# Redesigning a minibinder for a Wphvirus ssDNA binding protein

The target is the ssDNA binding protein from Wphvirus.

Target sequence: MFKIVDTTMEDEFIEGKLTKKGNIKLTVVGREQSVYDEKTTFKFKFTNEYTTRFVRLLEHIAFGKVSEDIMNRNVFNFVNAHNGSQVKFKTHVSMKGDTVMVSVVEEDDSVARIVTLSITREDAQSAVNSIDSKADELLKRRYKQ

Starting binder: SYRGSPEFKAMTKEERFNAIYNLYRLALKYAGGIKRDKVQILLSIIKEIMKEKGIELKDEPLQ

Folding the sequences together gives this model.
Amino acid sequence: MFKIVDTTMEDEFIEGKLTKKGNIKLTVVGREQSVYDEKTTFKFKFTNEYTTRFVRLLEHIAFGKVSEDIMNRNVFNFVNAHNGSQVKFKTHVSMKGDTVMVSVVEEDDSVARIVTLSITREDAQSAVNSIDSKADELLKRRYKQ
Amino acid sequence: SYRGSPEFKAMTKEERFNAIYNLYRLALKYAGGIKRDKVQILLSIIKEIMKEKGIELKDEPLQ
């Protein structure tokens, strides 16, 4: 299990764990920052492909070059199997240097839902290290069988 | 919640996107610090989505 807490809001976070097959179950909790300030929860069960893409996103946040042009691109998207909506993960460089804004965008033809979290590169590094350690543990179990 | 309200549910697609867009505009008026940075990003994203869908931005008077 790994958890990345927002830099300012203790109840906003990106959290996940690896399944036996090494896929990620992800929970994202954030706020839409409207005047209603409503908390929103996303839950995703990634396939192998989307797990790989998400780990690459975290590695990019943790260790990549920080450039507004590179960090402001859509990083990956997928279709949510539960409701058919388009989901995108996007990153933005914070003006304060050590933080990255991660946005989760869920949209269909009639509505969009967007949350943005501020995370540190250090916390992203810790999450990548936790994922790598768990993946090695799962591989060692599989090898002994 | 606002998105679950009868008022919001009765809106057209264009009205829903503009309602959310204008809520972000209003939030920006009062936001500072990291919250302001988050709202600016949310505004940028919703504008991009509305442009991709061909929905005109209709700025409401703030307050």
């Amino acid at each position: 299990m790994f958890k990345i807490v927002d830099t300012t809001m203790e109840d906003e976070f990106i959290e996940g764990k690896l399944t036996k097959k090494g896929n990620i179950k992800l929970t994202v909790v954030g706020r839409e920052q409207s005047v209603y300030d409503e908390k929103t929860t996303f839950k995703f069960k990634f396939t192998n492909e989307y797990t790989t893409r998400f780990v690459r996103l975290l590695e990019h946040i943790a260790f990549g070059k920080v450039s507004e042009d590179i960090m402001n691109r859509n990083v990956f998207n997928f279709v949510n199997a539960h409701n058919g909506s388009q989901v995108k993960f996007k990153t933005h460089v914070s003006m304060k240097g050590d933080t990255v804004m991660v946005s989760v965008v869920e949209e269909d033809d009639s509505v969009a839902r967007i949350v943005t979290l501020s995370i540190t590169r250090e916390d992203a590094q810790s999450a990548v290290n936790s994922i790598d350690s768990k993946a090695d543990e799962l591989l060692k179990r599989r090898y002994k069988q | 919640s606002y998105r679950g309200s009868p008022e919001f549910k009765a809106m057209t697609k264009e009205e829903r996107f503009n309602a959310i867009y204008n809520l972000y505009r209003l939030a920006l008026k009062y936001a500072g610090g990291i919250k302001r940075d988050k709202v600016q990003i949310l505004l940028s994203i919703i504008k991009e989505i509305m442009k991709e869908k061909g929905i005109e931005l209709k700025d409401e008077p703030l307050q």

All structures and changes in binding described here are computed predictions, not measurements.

## 1. What comes of moving charges around the binder?

The first mutant changes Y to F at position 2, A to R at 27, K to S at 35 and E to Q at 48. On the target, the tyrosine touches Y36 and E38, the alanine meets S34, the lysine grazes Q33 and the glutamate pairs with K90.

It underperforms the starting design in silico. The arginine reaches target Q33, but position 2 leaves Y36 and the K90 salt bridge disappears, both plausible costs.

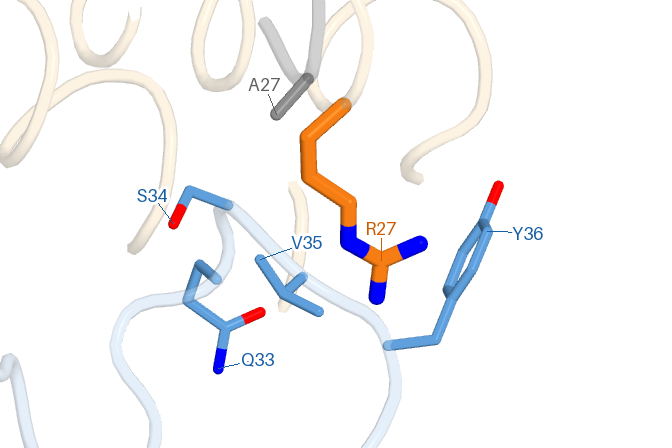
A to R at position 27, with the old side chain gray, the new one orange and target Q33 through Y36 blue. Dashes in these pictures mark polar contacts in a single prediction; a bond that most other predictions lack is treated as absent in the text.

## 2. Does a charge suit the middle of helix 3?

The substitutions are S to K at position 1, R to L at 3, L to Y at 23 and I to E at 45. The serine skims target E38, the arginine bonds to E32 and A112, the leucine meets Y36, and the isoleucine covers K90, V105 and I114.

In silico, this mutant underperforms by a wide margin. The glutamate bonds to target K90 and H92, but burying charge beside nonpolar residues is probably costly. Position 3 also loses its bonds.

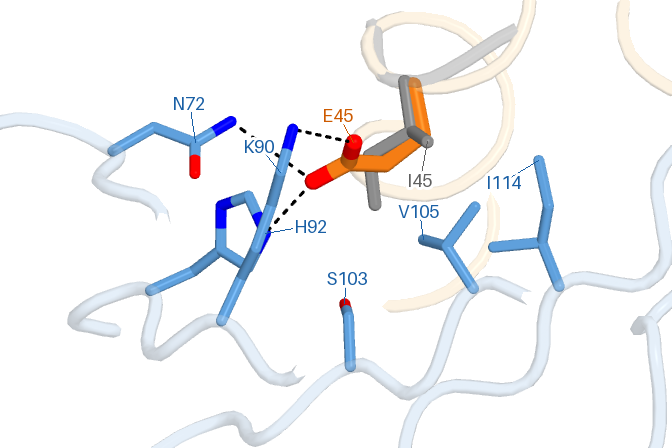
I to E at position 45, near target K90, H92, V105 and I114.

## 3. What do shorter side chains do?

This mutant takes R to N at position 16, I to V at 41, I to S at 49 and K to V at 53. The arginine brushes target S110, position 41 rests on H92 and M101, and the other two engage E107.

It underperforms in silico. Position 41 keeps its partners and the asparagine bonds to target S110's backbone, so the likelier cost is losing the lysine's bonds to E107 and D108.

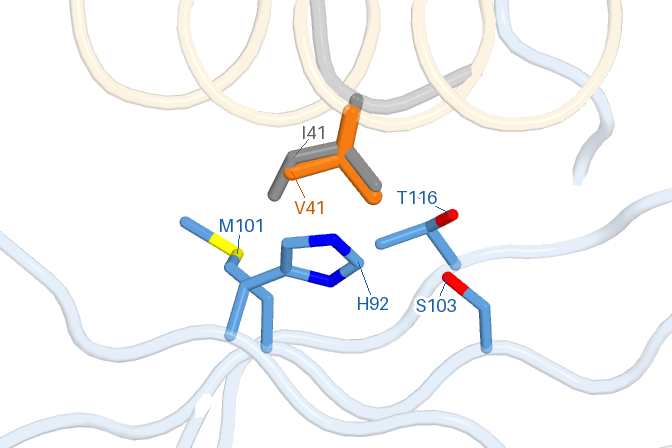
I to V at position 41, beside target H92 and M101.

## 4. How much does size matter at position 45?

Here K to R at position 13, which touches target D109 and S110, joins I to A at 45, over K90, V105 and I114.

The pair underperforms in silico. The arginine bonds to target D109's backbone, while the alanine reaches only I114, probably leaving the strand surface poorly covered.

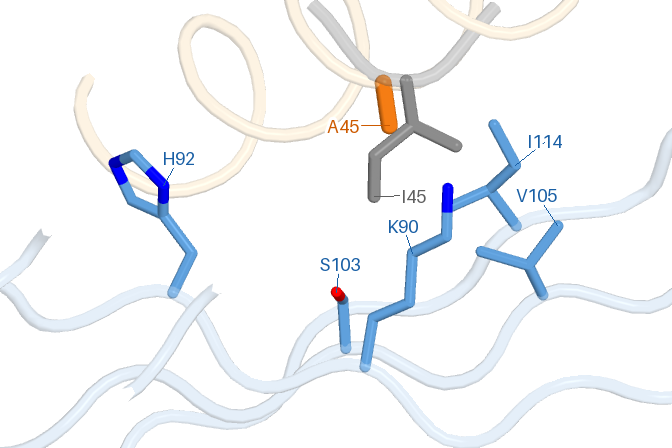
I to A at position 45, facing target K90, V105 and I114.

## 5. What if the first two helices change together?

The substitutions are F to L at position 8, L to V at 23, Y to R at 24 and L to F at 26. The originals contact target V111, Y36, S34 and V35, respectively.

This combination underperforms in silico. The new arginine pairs with target E32, but binder R3 loses that same bridge. Looser contact with target V111 and V35 may tip the balance.

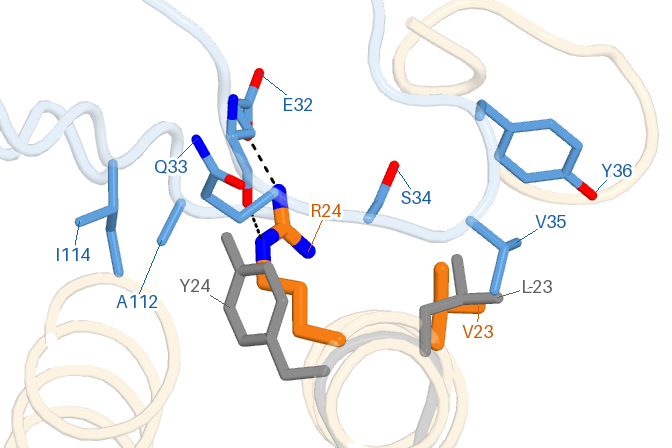
Y to R at position 24 and L to V at 23, along target E32 through Y36.

## 6. How do prolines affect the fit?

This mutant changes S to G at position 1, Y to P at 2, I to P at 34 and E to M at 48. The first two lie by target Y36 and E38, the isoleucine touches T8 and M101, and the glutamate bridges to K90.

It underperforms in silico. Position 34 keeps only target T8, and the K90 bridge vanishes. Mutant 1 also lost that bridge, suggesting it is useful.

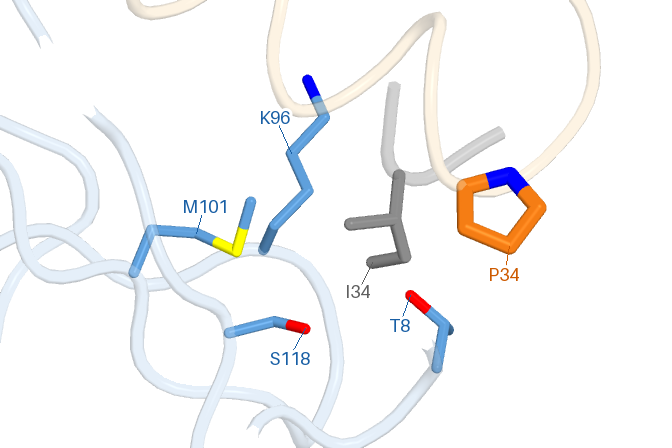
I to P at position 34, near target T8 and M101.

## 7. Are helix 3's isoleucines interchangeable with other residues?

I to L at position 41 alters the contact with target H92 and M101, and I to Y at 49 the contact with E107.

Together they underperform in silico. The tyrosine settles on target K90 and V105, while the leucine loses H92. Shape seems to matter here as well as hydrophobicity.

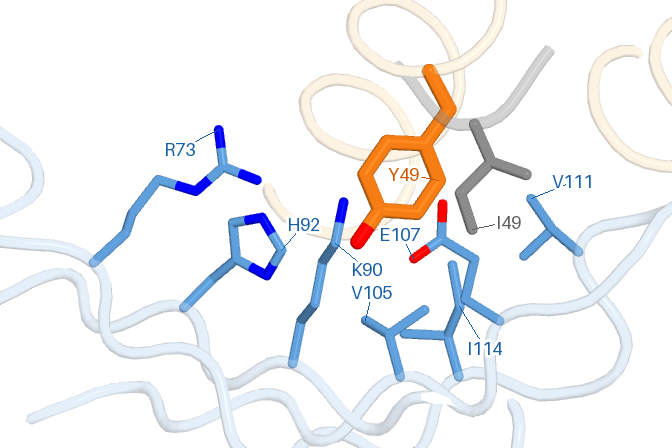
I to Y at position 49, among target K90, V105 and E107.

## 8. What does arginine do at position 42?

I to P at position 34 returns with L to R at 42. The isoleucine touches target T8 and M101, and the leucine Q33, I114 and V115.

The mutant roughly matches the running best in silico. The proline keeps target T8, while the arginine bonds to R31's backbone and lies along E32, I114 and T116. Both positions appear adaptable, though opposing effects could cancel.

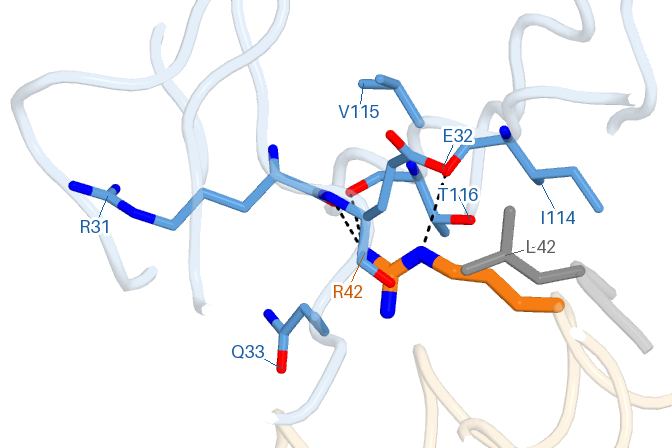
L to R at position 42, near target R31, E32, I114 and T116.

## 9. Can histidine stand in for lysine?

The substitutions are K to H at position 38 and L to P at 57. The lysine forms salt bridges with target D6 and E12, while the leucine has no lasting target contact.

In silico, the mutant underperforms. The histidine hydrogen bonds to target T116 and S118, and the proline stays off the interface. Shorter and mostly neutral, histidine probably cannot replace lysine's charge pairing, even though binder K35 picks up target E12.

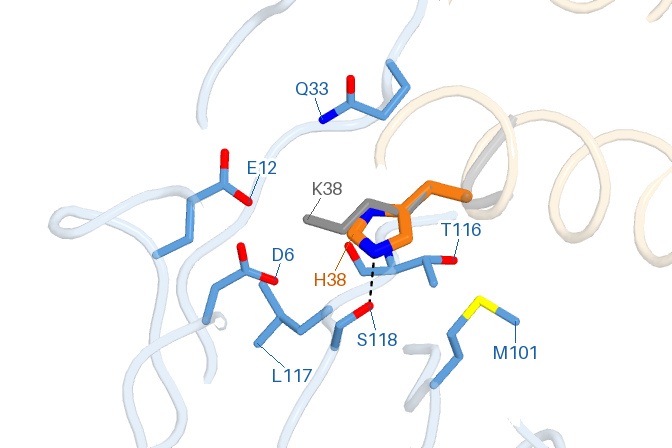
K to H at position 38, with target D6, E12, T116 and S118.

## 10. How does the interface respond to less bulk?

This mutant takes Y to F at position 2, F to Q at 8, I to L at 34 and L to A at 42. Their target partners include Y36, V111, M101 and I114, respectively.

It comes out about level in silico. Positions 2 and 8 disengage, the leucine keeps target T8 and M101, and the alanine retains I114. New contacts from binder I20 and A27 may compensate.

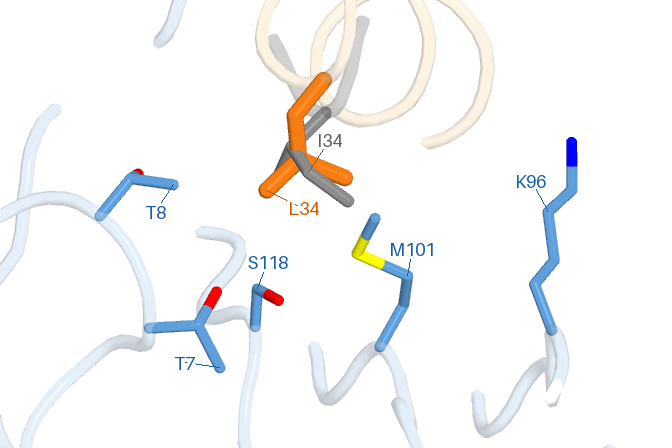
I to L at position 34, beside target T8 and M101.

## 11. How does it respond to larger rings?

The changes are F to W at position 17, L to W at 26, V to F at 39 and I to T at 41. The phenylalanine lies on the target's S110 to A112 stretch, and the others meet V35, Q33 and H92, respectively.

The mutant underperforms heavily in silico. No reliable bound arrangement emerges, so contacts cannot explain the result, though crowding is possible.

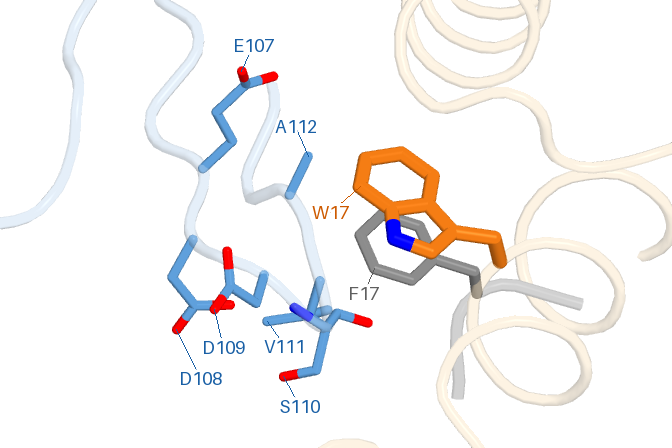
F to W at position 17, by target E107 through A112.

## 12. What if hydrogen bonding groups are rearranged?

This mutant changes S to G at position 1, Y to E at 24, D to L at 37 and I to Q at 45. The serine and aspartate graze target E38 and M101, the tyrosine rests on S34, and the isoleucine covers K90, V105 and I114.

It underperforms in silico. The glutamate bonds to target S34's backbone, the leucine meets M101, and the glutamine bonds to K90 and H92 but leaves V105. Those bonds may not repay the lost nonpolar packing.

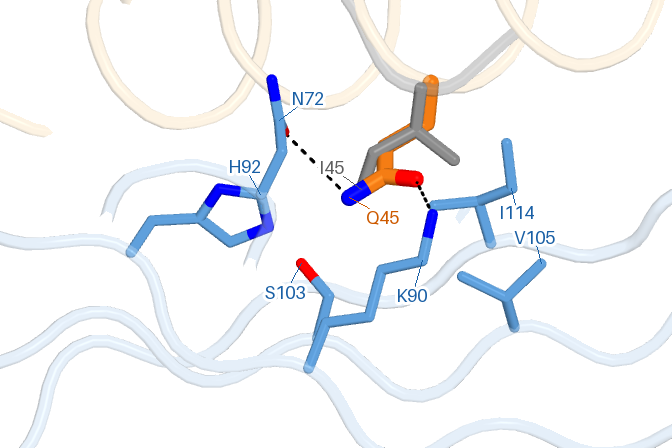
I to Q at position 45, near target K90, H92 and V105.

## 13. What follows a charge reversal and a new ring?

The substitutions are R to D at position 3, L to K at 23, Y to R at 24 and I to F at 45. The originals' target partners include E32, Y36, S34 and I114, respectively.

This mutant underperforms sharply in silico. The aspartate touches target V111, the lysine leaves Y36, the new arginine takes over E32, and the phenylalanine shifts off I114 toward K88 and S103. An acid near target E32 and the displaced packing could both hurt.

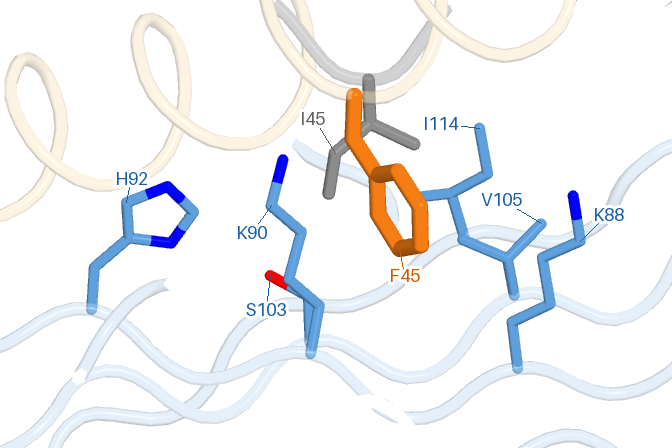
I to F at position 45, among target K88, S103, V105 and I114.

## 14. What happens when two leucines shrink?

Still working from the start, this mutant takes S to D at position 1, L to S at 23, Q to R at 40 and L to A at 42. The serine skims target E38, the glutamine has no stable partner, and the leucines touch Y36 and the Q33, I114 and V115 patch.

It outperforms the start in silico, and all four substitutions enter the running best. The aspartate's backbone bonds to target E38 despite their like charges, positions 23 and 42 make only light contact, and the arginine stays unengaged. These contacts do not readily explain the gain.

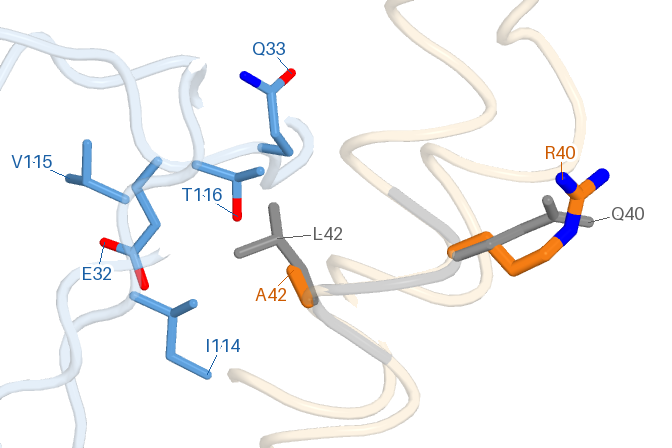
L to A at position 42 and Q to R at 40, with target Q33, I114 and V115.

## 15. What if two charged residues become neutral?

R to Y at position 3 accompanies D to I at 37. The arginine bonds to target E32 and A112 but sits against the similarly charged R113, while the aspartate only brushes M101.

The pair outperforms the running best in silico and is carried forward. The tyrosine hydrogen bonds to target E32 and lies against V111 and R113, plausibly easing repulsion. The isoleucine gives target M95 and M101 a nonpolar partner. Either substitution could drive the gain, as could new salt bridges from binder D1 and K13 to target R113 and D109.

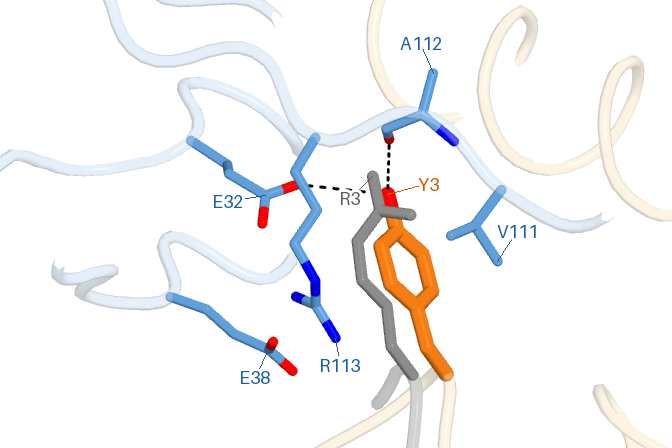
R to Y at position 3, near target E32, V111 and R113.

## 16. How does repacking helix 3 play out?

The changes are I to M at position 41, I to L at 45, I to F at 46 and E to F at 52. The first two cover the target's strands around H92 and V105, the third grazes A112 and I114, and the glutamate pairs with K88.

In silico, the mutant underperforms by a long way. The first three replacements all lie against the strands, but salt bridges to target K88 and D109 disappear. The new shapes may unsettle the helix's end.

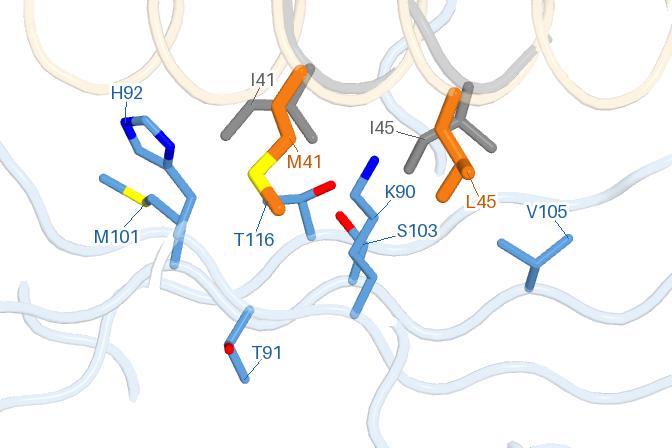
I to M at position 41 and I to L at 45, over target K90, H92, M101 and V105.

## 17. What about reshaping helix 2?

This mutant takes F to W at position 17, S to P at 23, Y to H at 24 and L to I at 26. The phenylalanine touches target D109 through V111, and the others line the Q33 to Y36 loop.

It greatly underperforms in silico. Their contacts persist, with added hydrogen bonds to the target backbone at D109 and V35, so they explain little. Proline may strain the helix, or tryptophan may fit poorly.

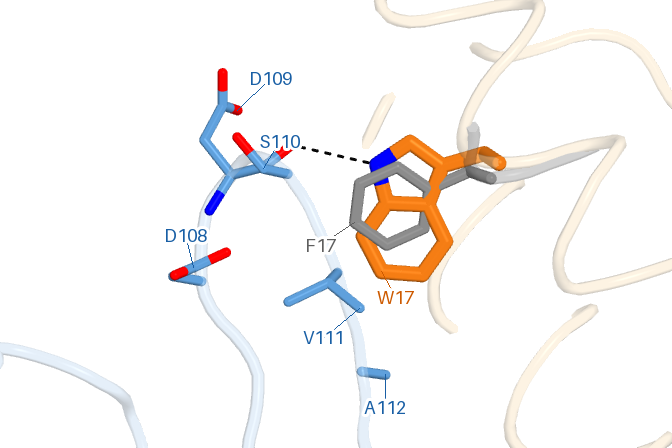
F to W at position 17, against target D108 through A112.

## 18. How much do contacts with target Q33 matter?

K to P at position 35 comes with V to A at 39. The lysine skims target Q33 and D37, and the valine rests on Q33.

The result is a near tie in silico, so the running best stands. Both replacements merely graze target Q33, suggesting that close packing here is dispensable.

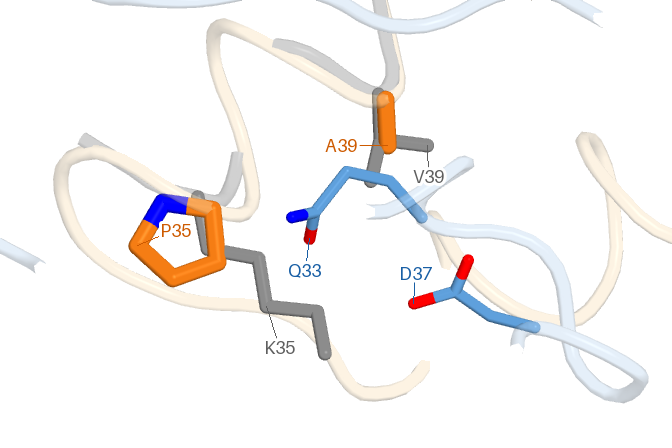
K to P at position 35 and V to A at 39, near target Q33 and D37.

## What this target wants from a binder

The best design combines mutants 14 and 15 and far outperforms the start in silico.

Final binder: DYYGSPEFKAMTKEERFNAIYNSYRLALKYAGGIKRIKVRIALSIIKEIMKEKGIELKDEPLQ

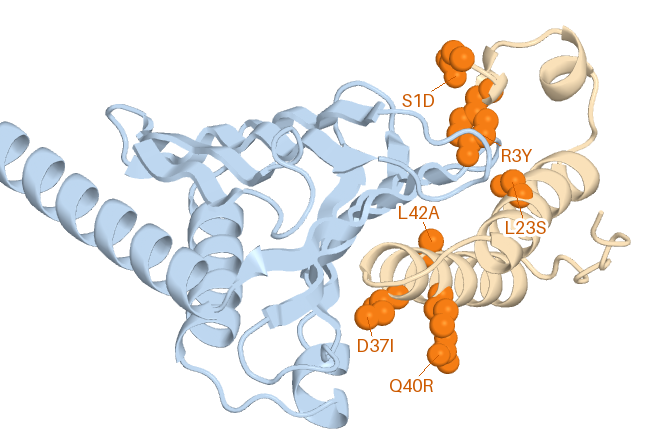
The final complex, with the target pale blue, the binder pale orange and side chains that differ from the start as orange spheres.

Because substitutions always came in groups, lessons about single positions are inferences. On the target's strands, the predictions favor isoleucine at binder positions 41 and 45, covering H92, M101, V105 and I114. Every mutant replacing either underperforms. Isoleucine at 37 extends this nonpolar face to target M95, while alanine suffices at 42.

Around that core, they favor complementary charges: binder K38 for target D6 and E12, binder E48 and E52 for target K90 and K88, and binder K13 and K53 for target D109. Aromatic rings suit the loops, with binder Y3 between target E32 and R113, binder F17 on target V111, and binder Y24 on target S34. Binder positions 34 and 35 look more forgiving.

The predictions disfavor tryptophan at 17, leucine or aspartate at 3, removing the charges at 38 and 48, and giving up isoleucine's fit at 45 for extra hydrogen bonds.